# Editing a minibinder against an Mss4-like protein

The binder covered two areas of the Mss4-like protein from Trichosporon asahii var. asahii: an exposed β-strand with its neighbouring loops, and a helix near the N-terminus. In the 91-residue starting design, the first strand paired with the target strand, while the first helix lay against the target helix.

Target sequence: MEGYSQADILAALQRQSAAPPPPAKQYKDLDQTDLHDGSENKVNTRKLYCPREGCRAVIVQPGTCELIEAKPDLLPREDGSPFAPTEGAYWVVRGGPMAFDNIGYSRAAPEPLHPDTPGNSDGAKHKFLICAECDLGPLGWAYDAPGGKGESYLAADRLKYSHP

Starting binder: MSPFERYRKFFFKINGPFDEEVARLIVEAILEKYGIEGERRMDVYERKGEDSIEFYFEVEVGDLVYFFDLRYDLEENVVYLSVLIEEKEEQ

Modelled complex:
Amino acid sequence: MEGYSQADILAALQRQSAAPPPPAKQYKDLDQTDLHDGSENKVNTRKLYCPREGCRAVIVQPGTCELIEAKPDLLPREDGSPFAPTEGAYWVVRGGPMAFDNIGYSRAAPEPLHPDTPGNSDGAKHKFLICAECDLGPLGWAYDAPGGKGESYLAADRLKYSHP
Amino acid sequence: MSPFERYRKFFFKINGPFDEEVARLIVEAILEKYGIEGERRMDVYERKGEDSIEFYFEVEVGDLVYFFDLRYDLEENVVYLSVLIEEKEEQ
């Protein structure tokens, strides 16, 4: 009975954008048993969302990324940024853009990352990660690699998290 | 900072047959969502599997290239779609 047209598809996309954002928790309100599966790899058990109140686009699904600890304060803050300096927790995403539900990449950054930044090597080119829906960022950084499958890193405190 | 590459996934349940014409309608709707107008060049590739039909679209508009991957699952009647938007590669 129902067909599909370009107008029908566009309307479905617009309804998704008009829906209220899902409820979400901040990183500071969660502990380790809330964040990951407790395995050696510390795989996320929650969806990770864009932190912007009116957005909440899904960045990655559960089971997509691994939590690591590293140096704090590794991401820039632009003027007017809602972000504090990053804490030392980061999600590693492998598999390139296809691992994300929603992600945007800045142009290649002209300045090198701090030498202690996870995944950094001499000569590595990197881009900053942003929300593809609303452009909020930087949420993290990503490295170029052959085939487009370089590692990406998301700051845990720059994301929001689904309810169980 | 401004984005110049984007990656998004979409999922559509469809009623009725999925073929290249339907795939093109989906691609055009996504382009419209991003406000893309004007002349475009579109290359299409099809791959049929036992349980799926897949279309790849490369769409060039100005300095950007859109890579669409649509895979229709014959058992679920769902189209899984991803789109990657990149700047055109230099020679």
């Amino acid at each position: 009975m129902e067909g599909y047209s370009q107008a029908d598809i566009l309307a479905a996309l617009q309804r998704q954008s008009a829906a209220p954002p899902p409820p979400a928790k901040q990183y500071k309100d969660l502990d380790q048993t809330d964040l990951h599966d407790g395995s050696e790899n510390k795989v996320n058990t929650r969806k990770l969302y864009c932190p912007r109140e009116g957005c909440r686009a899904v960045i990655v699904q559960p089971g997509t990324c691994e939590l690591i600890e590293a140096k704090p304060d590794l991401l820039p803050r632009e003027d007017g940024s809602p972000f504090a300096p990053t804490e030392g927790a980061y999600w590693v995403v492998r598999g390139g853009p296809m691992a994300f539900d929603n992600i945007g990449y800045s142009r290649a950054a002209p300045e090198p990352l701090h030498p202690d930044t996870p995944g950094n090597s001499d000569g590595a080119k990197h881009k900053f990660l942003i929300c593809a829906e609303c452009d909020l960022g930087p949420l993290g950084w990503a490295y170029d690699a052959p085939g487009g499958k370089g590692e990406s890193y998301l700051a845990a405190d720059r994301l929001k998290y689904s309810h169980p | 900072m401004s984005p110049f590459e984007r990656y998004r996934k979409f999922f559509f349940k469809i009623n009725g047959p999925f073929d290249e014409e339907v795939a093109r309608l989906i691609v055009e709707a996504i382009l419209e969502k991003y406000g893309i107008e004007g002349e475009r060049r579109m290359d299409v590739y099809e791959r049929k599997g036992e349980d799926s039909i897949e279309f790849y679209f490369e769409v060039e508009v100005g300095d950007l290239v859109y890579f669409f991957d649509l895979r229709y699952d014959l058992e679920e009647n769902v189209v899984y779609l991803s789109v990657l938007i990149e700047e055109k590669e230099e020679q």

All structures and binding effects described here were computed, not measured in a laboratory. Each candidate was made from and compared with the parent, the best design up to that point. Edited positions always belong to the binder.

## 1. G16R

With G16R, predicted affinity fell. The backbone of this loop glycine had hydrogen-bonded to target Y4, but the candidate could not be placed reliably on the target. Glycine allows backbone angles that arginine disfavours, which the loop may have needed. The parent stayed.

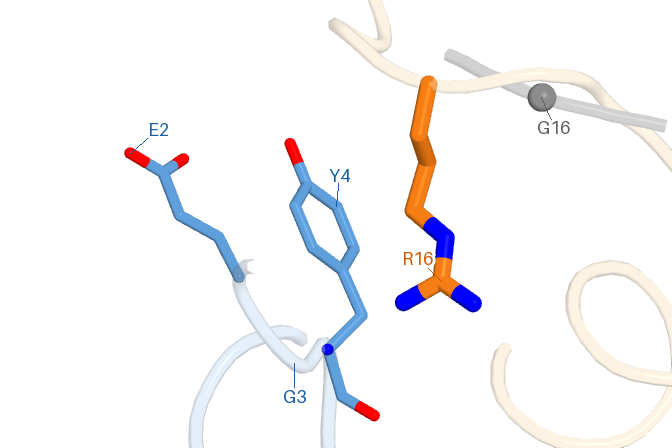
G16R near target E2, G3 and Y4, with the old side chain gray, the new one orange and target residues blue. In every panel, a dashed line is a polar contact in that particular model; the text counts only contacts that most of the models share.

## 2. F4Q+E5F

F4Q+E5F left predicted affinity about level and was not kept. Both strand positions retained their backbone hydrogen bonds to target Y105. Binder Q4 lost contact with target S106 but hydrogen-bonded to K127, while binder F5 gave up a salt bridge to K127 and reached P97. Gains and losses may have cancelled.

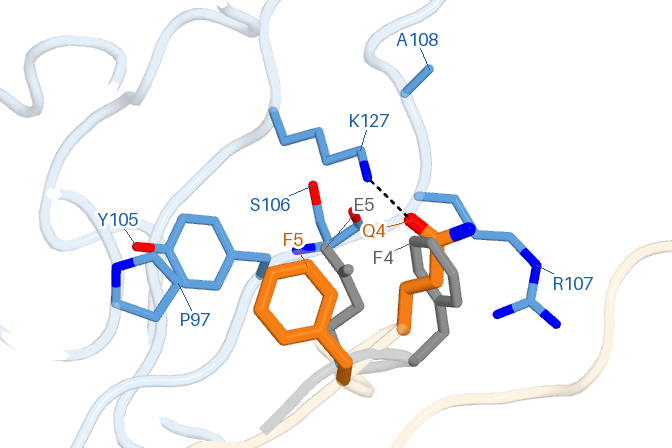
F4Q+E5F with target P97, Y105, S106, R107 and K127.

## 3. E28R+E87V

The predicted effect of E28R+E87V was neutral, so the parent remained. In the binder helix, R28 only grazed target Q6, against which the glutamate had rested. On the fifth strand, V87 lost the salt bridge to target R107, suggesting that this charge pair was dispensable.

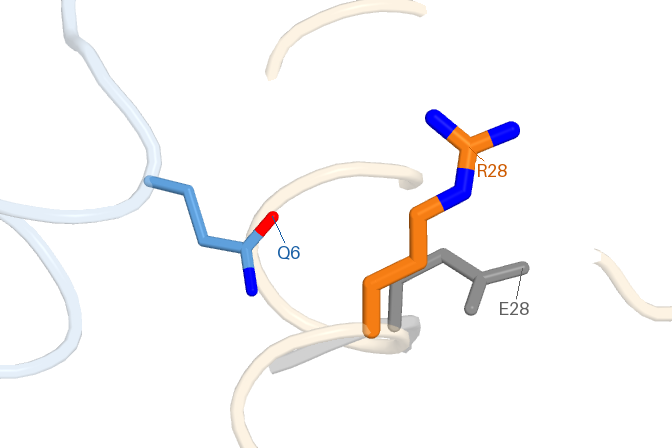
E28R beside target Q6.

## 4. F12L

F12L made little difference to the modelled interaction and was not adopted. The strand phenylalanine had leaned on target L13, whereas the smaller leucine brushed I9, A12, L13 and Q16. Binder F10 and I30 also lost contact with target L13, while binder K33 gained a hydrogen bond to target S17. An aromatic ring seemed unnecessary here.

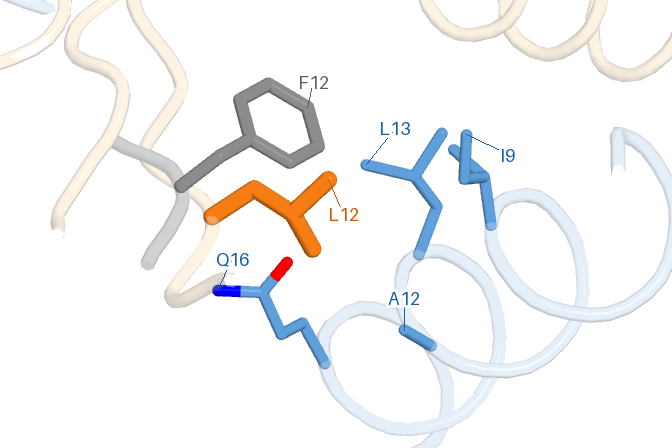
F12L among target I9, A12, L13 and Q16.

## 5. P17L+F18I+A29D

Predicted affinity dropped sharply with P17L+F18I+A29D, which was discarded. No dependable binding pose emerged. Binder A29 had sat against target I9, where aspartate would put a charge beside a hydrophobic side chain. Loop residues P17 and F18 had little or no target contact, but replacing them could have disturbed the fold.

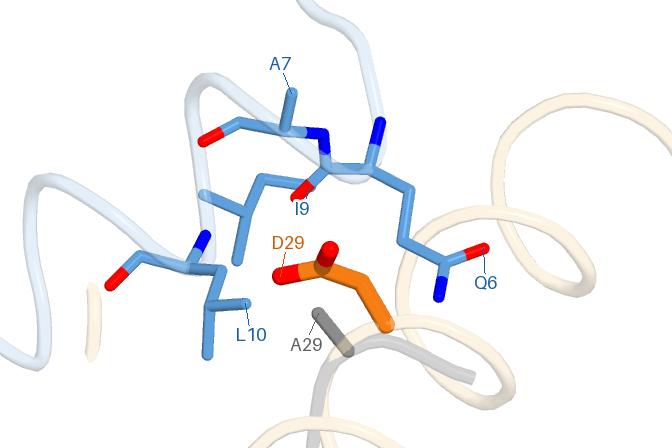
A29D laid onto the parent's pose, with target Q6, A7, I9 and L10.

## 6. F12D+F18V

F12D+F18V was predicted to diminish binding greatly and was set aside. The model was unsure where the binder sat. Aspartate would be a poor replacement for the ring against target L13, since burying a charge is costly. Position 18 had no steady target contact, but a structural cost from valine could not be excluded.

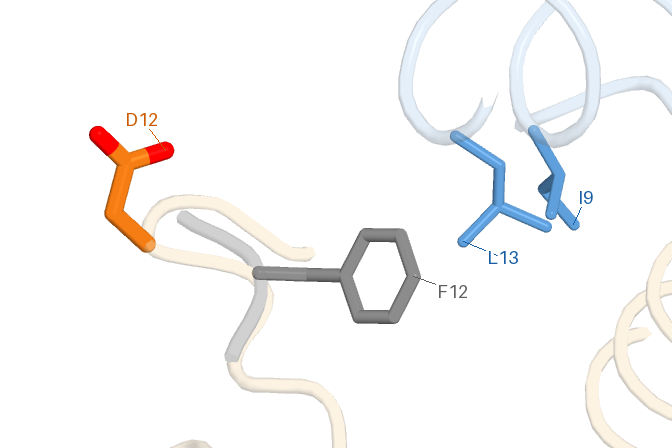
F12D near target I9 and L13.

## 7. Y7W+L25T

The modelled interaction got weaker with Y7W+L25T, and the parent stood. Binder Y7 had nestled against target P97, M98 and F100, and binder L25 against target S5 and Q6. Tryptophan may have been too bulky, or threonine too short and unfavourable for a helix. The candidate's placement was too uncertain to show either.

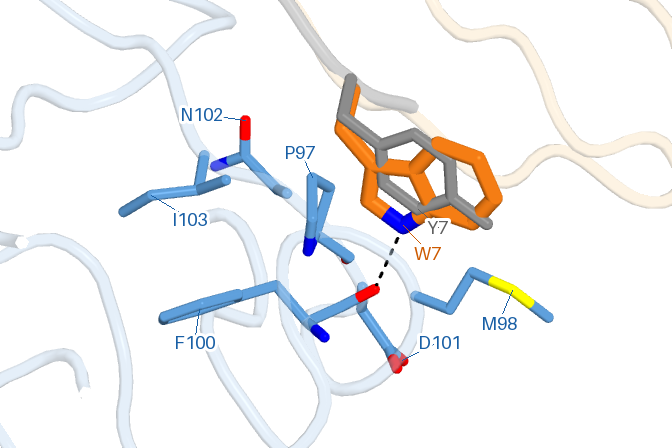
Y7W with target P97, M98, F100 and I103.

## 8. P3A

P3A was predicted to boost binding and gave the new parent. Proline, just before the first strand, had touched target I130 and D135. Alanine kept the I130 contact, added G104 and formed a backbone hydrogen bond to D135. Unlike proline, it has a free backbone NH, which plausibly helped, although that bond did not persist in later models.

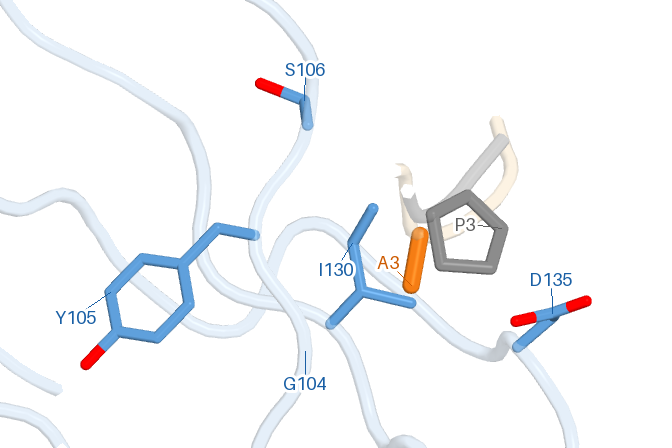
P3A with target G104, I130 and D135.

## 9. F12L+I26V+K33F

Predicted affinity rose greatly with F12L+I26V+K33F, and all three edits were carried forward. Binder L12 and V26 preserved contacts with target L13 and I9, respectively. Binder K33 had only skimmed target L10 and S17, but F33 lay across L10, L13, Q14 and S17. Covering those exposed leucines with a ring was a plausible source of the gain, though K33F was never tested alone.

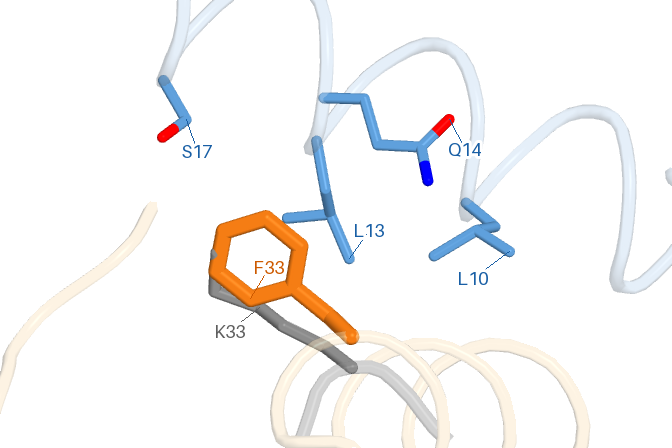
K33F against target L10, L13, Q14 and S17.

## 10. K9A+L12N+E32Y

K9A+L12N+E32Y had a strongly negative predicted effect and was dropped. Its pose was unreliable. In the parent, binder K9 had hydrogen-bonded to the backbone of target M98 and D101, binder L12 had covered target L13, and binder E32 had hydrogen-bonded to target Q6. The edits put both polar and hydrophobic contacts at risk, and their shares could not be separated.

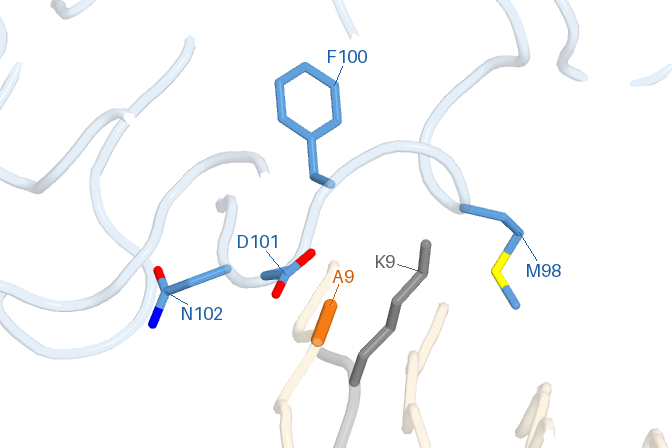
K9A near target M98, F100, D101 and N102.

## 11. D19P+E28L

With D19P+E28L, predicted affinity increased, and this candidate became the parent. Loop position 19 made no steady target contact before or after, and binder L28 rested against target Q6 as glutamate had. The contacts did not explain the gain. Proline may have stiffened the loop, or leucine may have fitted more snugly against the glutamine.

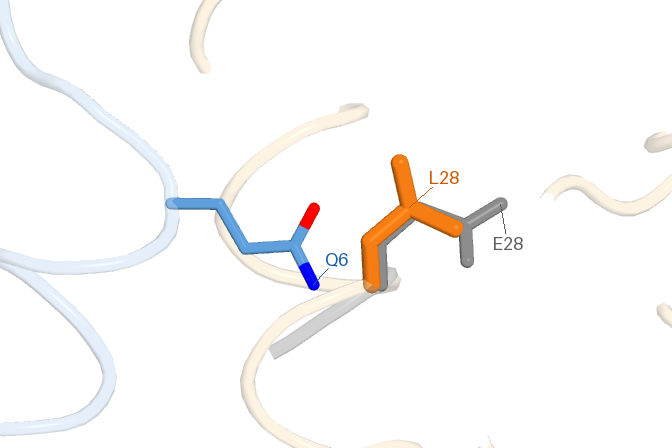
E28L next to target Q6.

## 12. Y7H+I30V

Y7H+I30V weakened the modelled interaction and was not retained. Binder H7 still touched target P97 and M98 and added hydrogen bonds to the backbone of P97 and F100. In the helix, the shorter V30 hardly reached target L13, which isoleucine had covered. The new polar contacts apparently did not repay the hydrophobic surface lost at one or both positions.

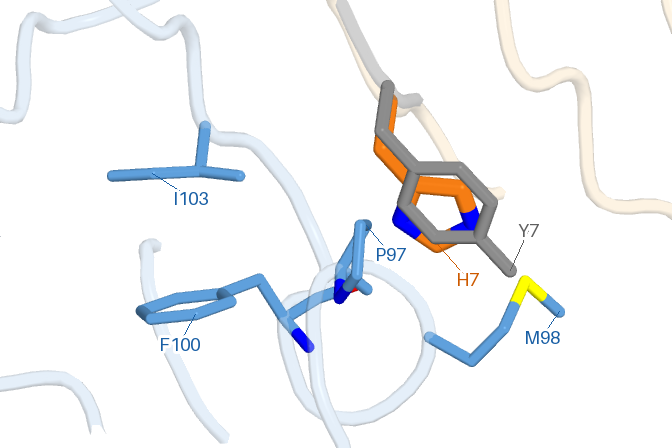
Y7H with target P97, M98, F100 and I103.

## 13. M1L

Predicted affinity was essentially unchanged by M1L, and methionine stayed. At the binder's N-terminus, it had touched target F128, I130 and P138. Leucine kept the last two and exchanged F128 for G137, so this largely nonpolar patch appeared to accept either hydrophobic side chain.

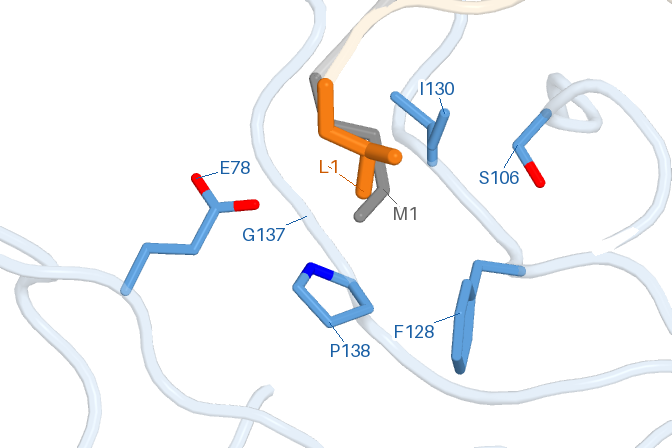
M1L near target F128, I130, G137 and P138.

## 14. R6Y

R6Y lowered predicted affinity, so arginine was kept. It had formed a salt bridge with target D135 and a hydrogen bond to the backbone of A132. Tyrosine touched target G104 and A132 and hydrogen-bonded to D135, while binder R8 picked up a bond to the A132 backbone. A neutral side chain probably could not replace the charge pairing.

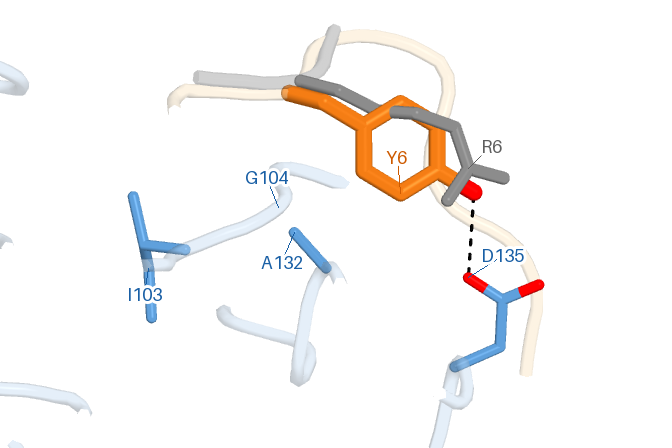
R6Y with target I103, G104, A132 and D135.

## 15. S2H

The modelled interaction held steady with S2H, which was not carried forward. Serine had made glancing contacts with target S106, I130 and D135, and histidine made similarly light ones with Y105, S106 and I130. Binder M1 gained a backbone hydrogen bond to target D135, without evident benefit. Position 2 seemed peripheral.

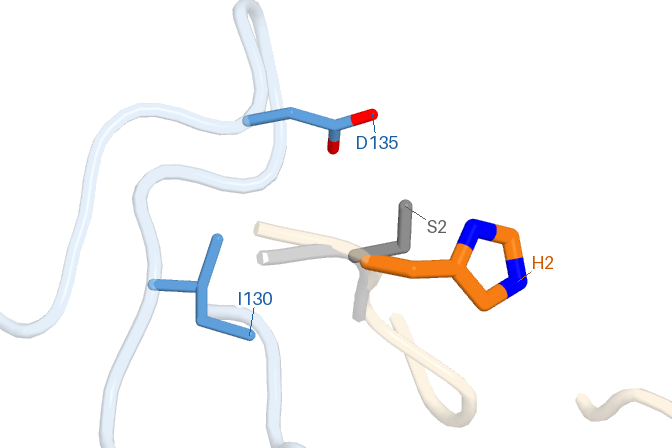
S2H near target I130 and D135.

## 16. Y7R

Predicted affinity decreased steeply with Y7R, leaving the parent in place. Arginine retained the contacts with target P97 and M98 and the backbone pairing with I103, and even added a hydrogen bond to the P97 backbone. The contacts alone therefore did not account for the loss. A flexible, charged chain probably suited this nonpolar site less well than the tyrosine ring.

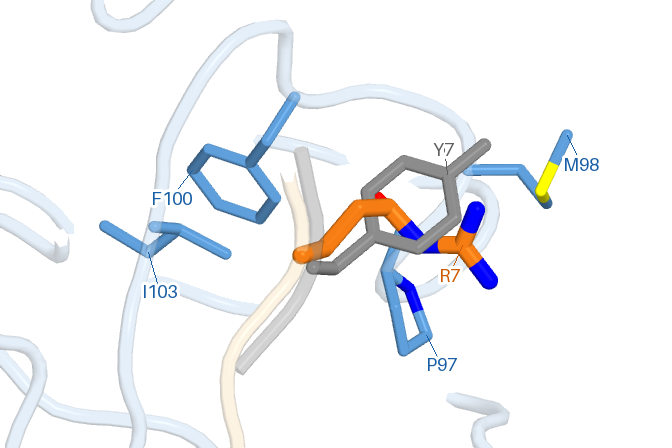
Y7R with target P97, M98, F100 and I103.

## 17. N15P+L28V

The modelled interaction became much weaker with N15P+L28V, and neither edit was kept. Binder N15 had made a backbone hydrogen bond to target Y4, whereas proline merely lay against it and may have distorted the loop. Binder V28 still touched target Q6, but valine is less suited to helices than leucine. Either edit could have contributed.

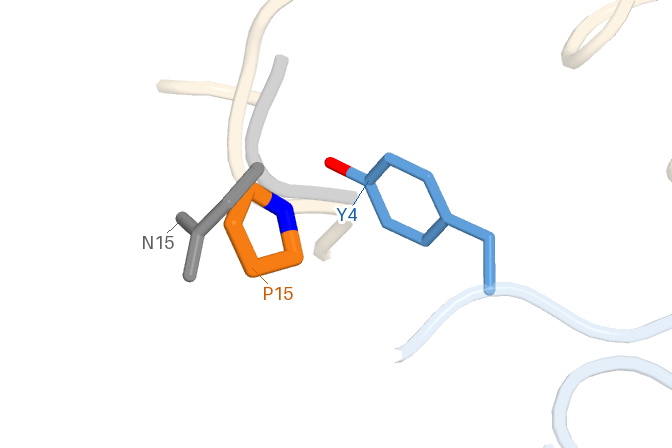
N15P beside target Y4.

## 18. E5V

E5V had no clear predicted effect, and the parent was retained. Like glutamate, valine lay against target Y105 and kept the backbone hydrogen bonding to it. The earlier salt bridge to target K127 was already absent in this parent, so the charge probably had little to contribute.

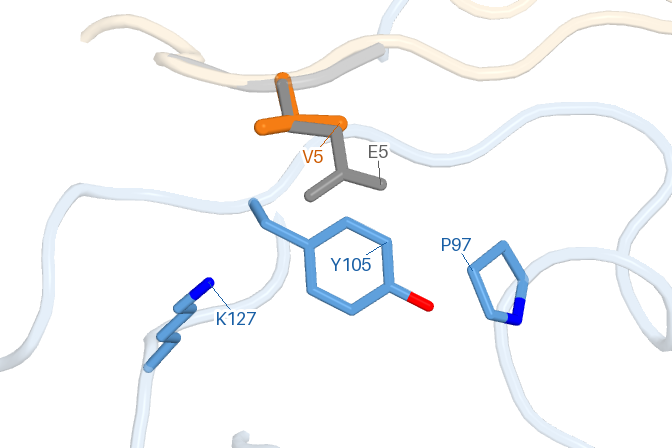
E5V with target P97, Y105 and K127.

## The final design

The best design was candidate 11, carrying P3A+F12L+D19P+I26V+E28L+K33F. Its predicted affinity was far higher than the starting design's, and its interface was modelled with confidence.

Final binder: MSAFERYRKFFLKINGPFPEEVARLVVLAILEFYGIEGERRMDVYERKGEDSIEFYFEVEVGDLVYFFDLRYDLEENVVYLSVLIEEKEEQ

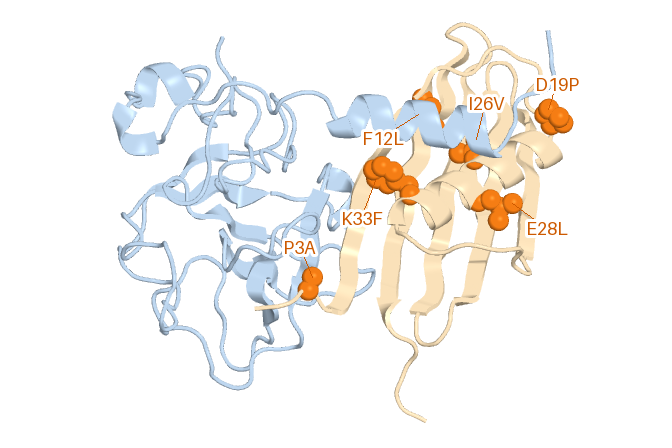
The final complex, with the target pale blue, the binder pale orange and side chains that differ from the start as orange spheres.

## What this target wants from a binder

The predictions favoured a binder strand paired through its backbone with target D101, I103 and Y105. Along it, the preferred side chains were tyrosine at position 7, against target P97 and M98, and arginine at 6, opposite target D135. Alanine was preferred to proline at 3. Binder positions 1, 2, 4, 5 and 87 appeared more tolerant.

Against the target helix, the predictions favoured hydrophobic cover for I9, L10 and L13. The final binder supplied it through L12, V26, A29, I30 and F33, with L25 and L28 beside target Q6. Much of this evidence came from combined edits, so individual contributions remained uncertain.

The results argued against arginine at binder position 7 or 16 and, more tentatively, against polar residues at 12 or 29, a shorter side chain at 30, or proline at 15 in the loop by target Y4. Added hydrogen bonds did not raise predicted affinity when they came at the expense of the tyrosine ring at position 7.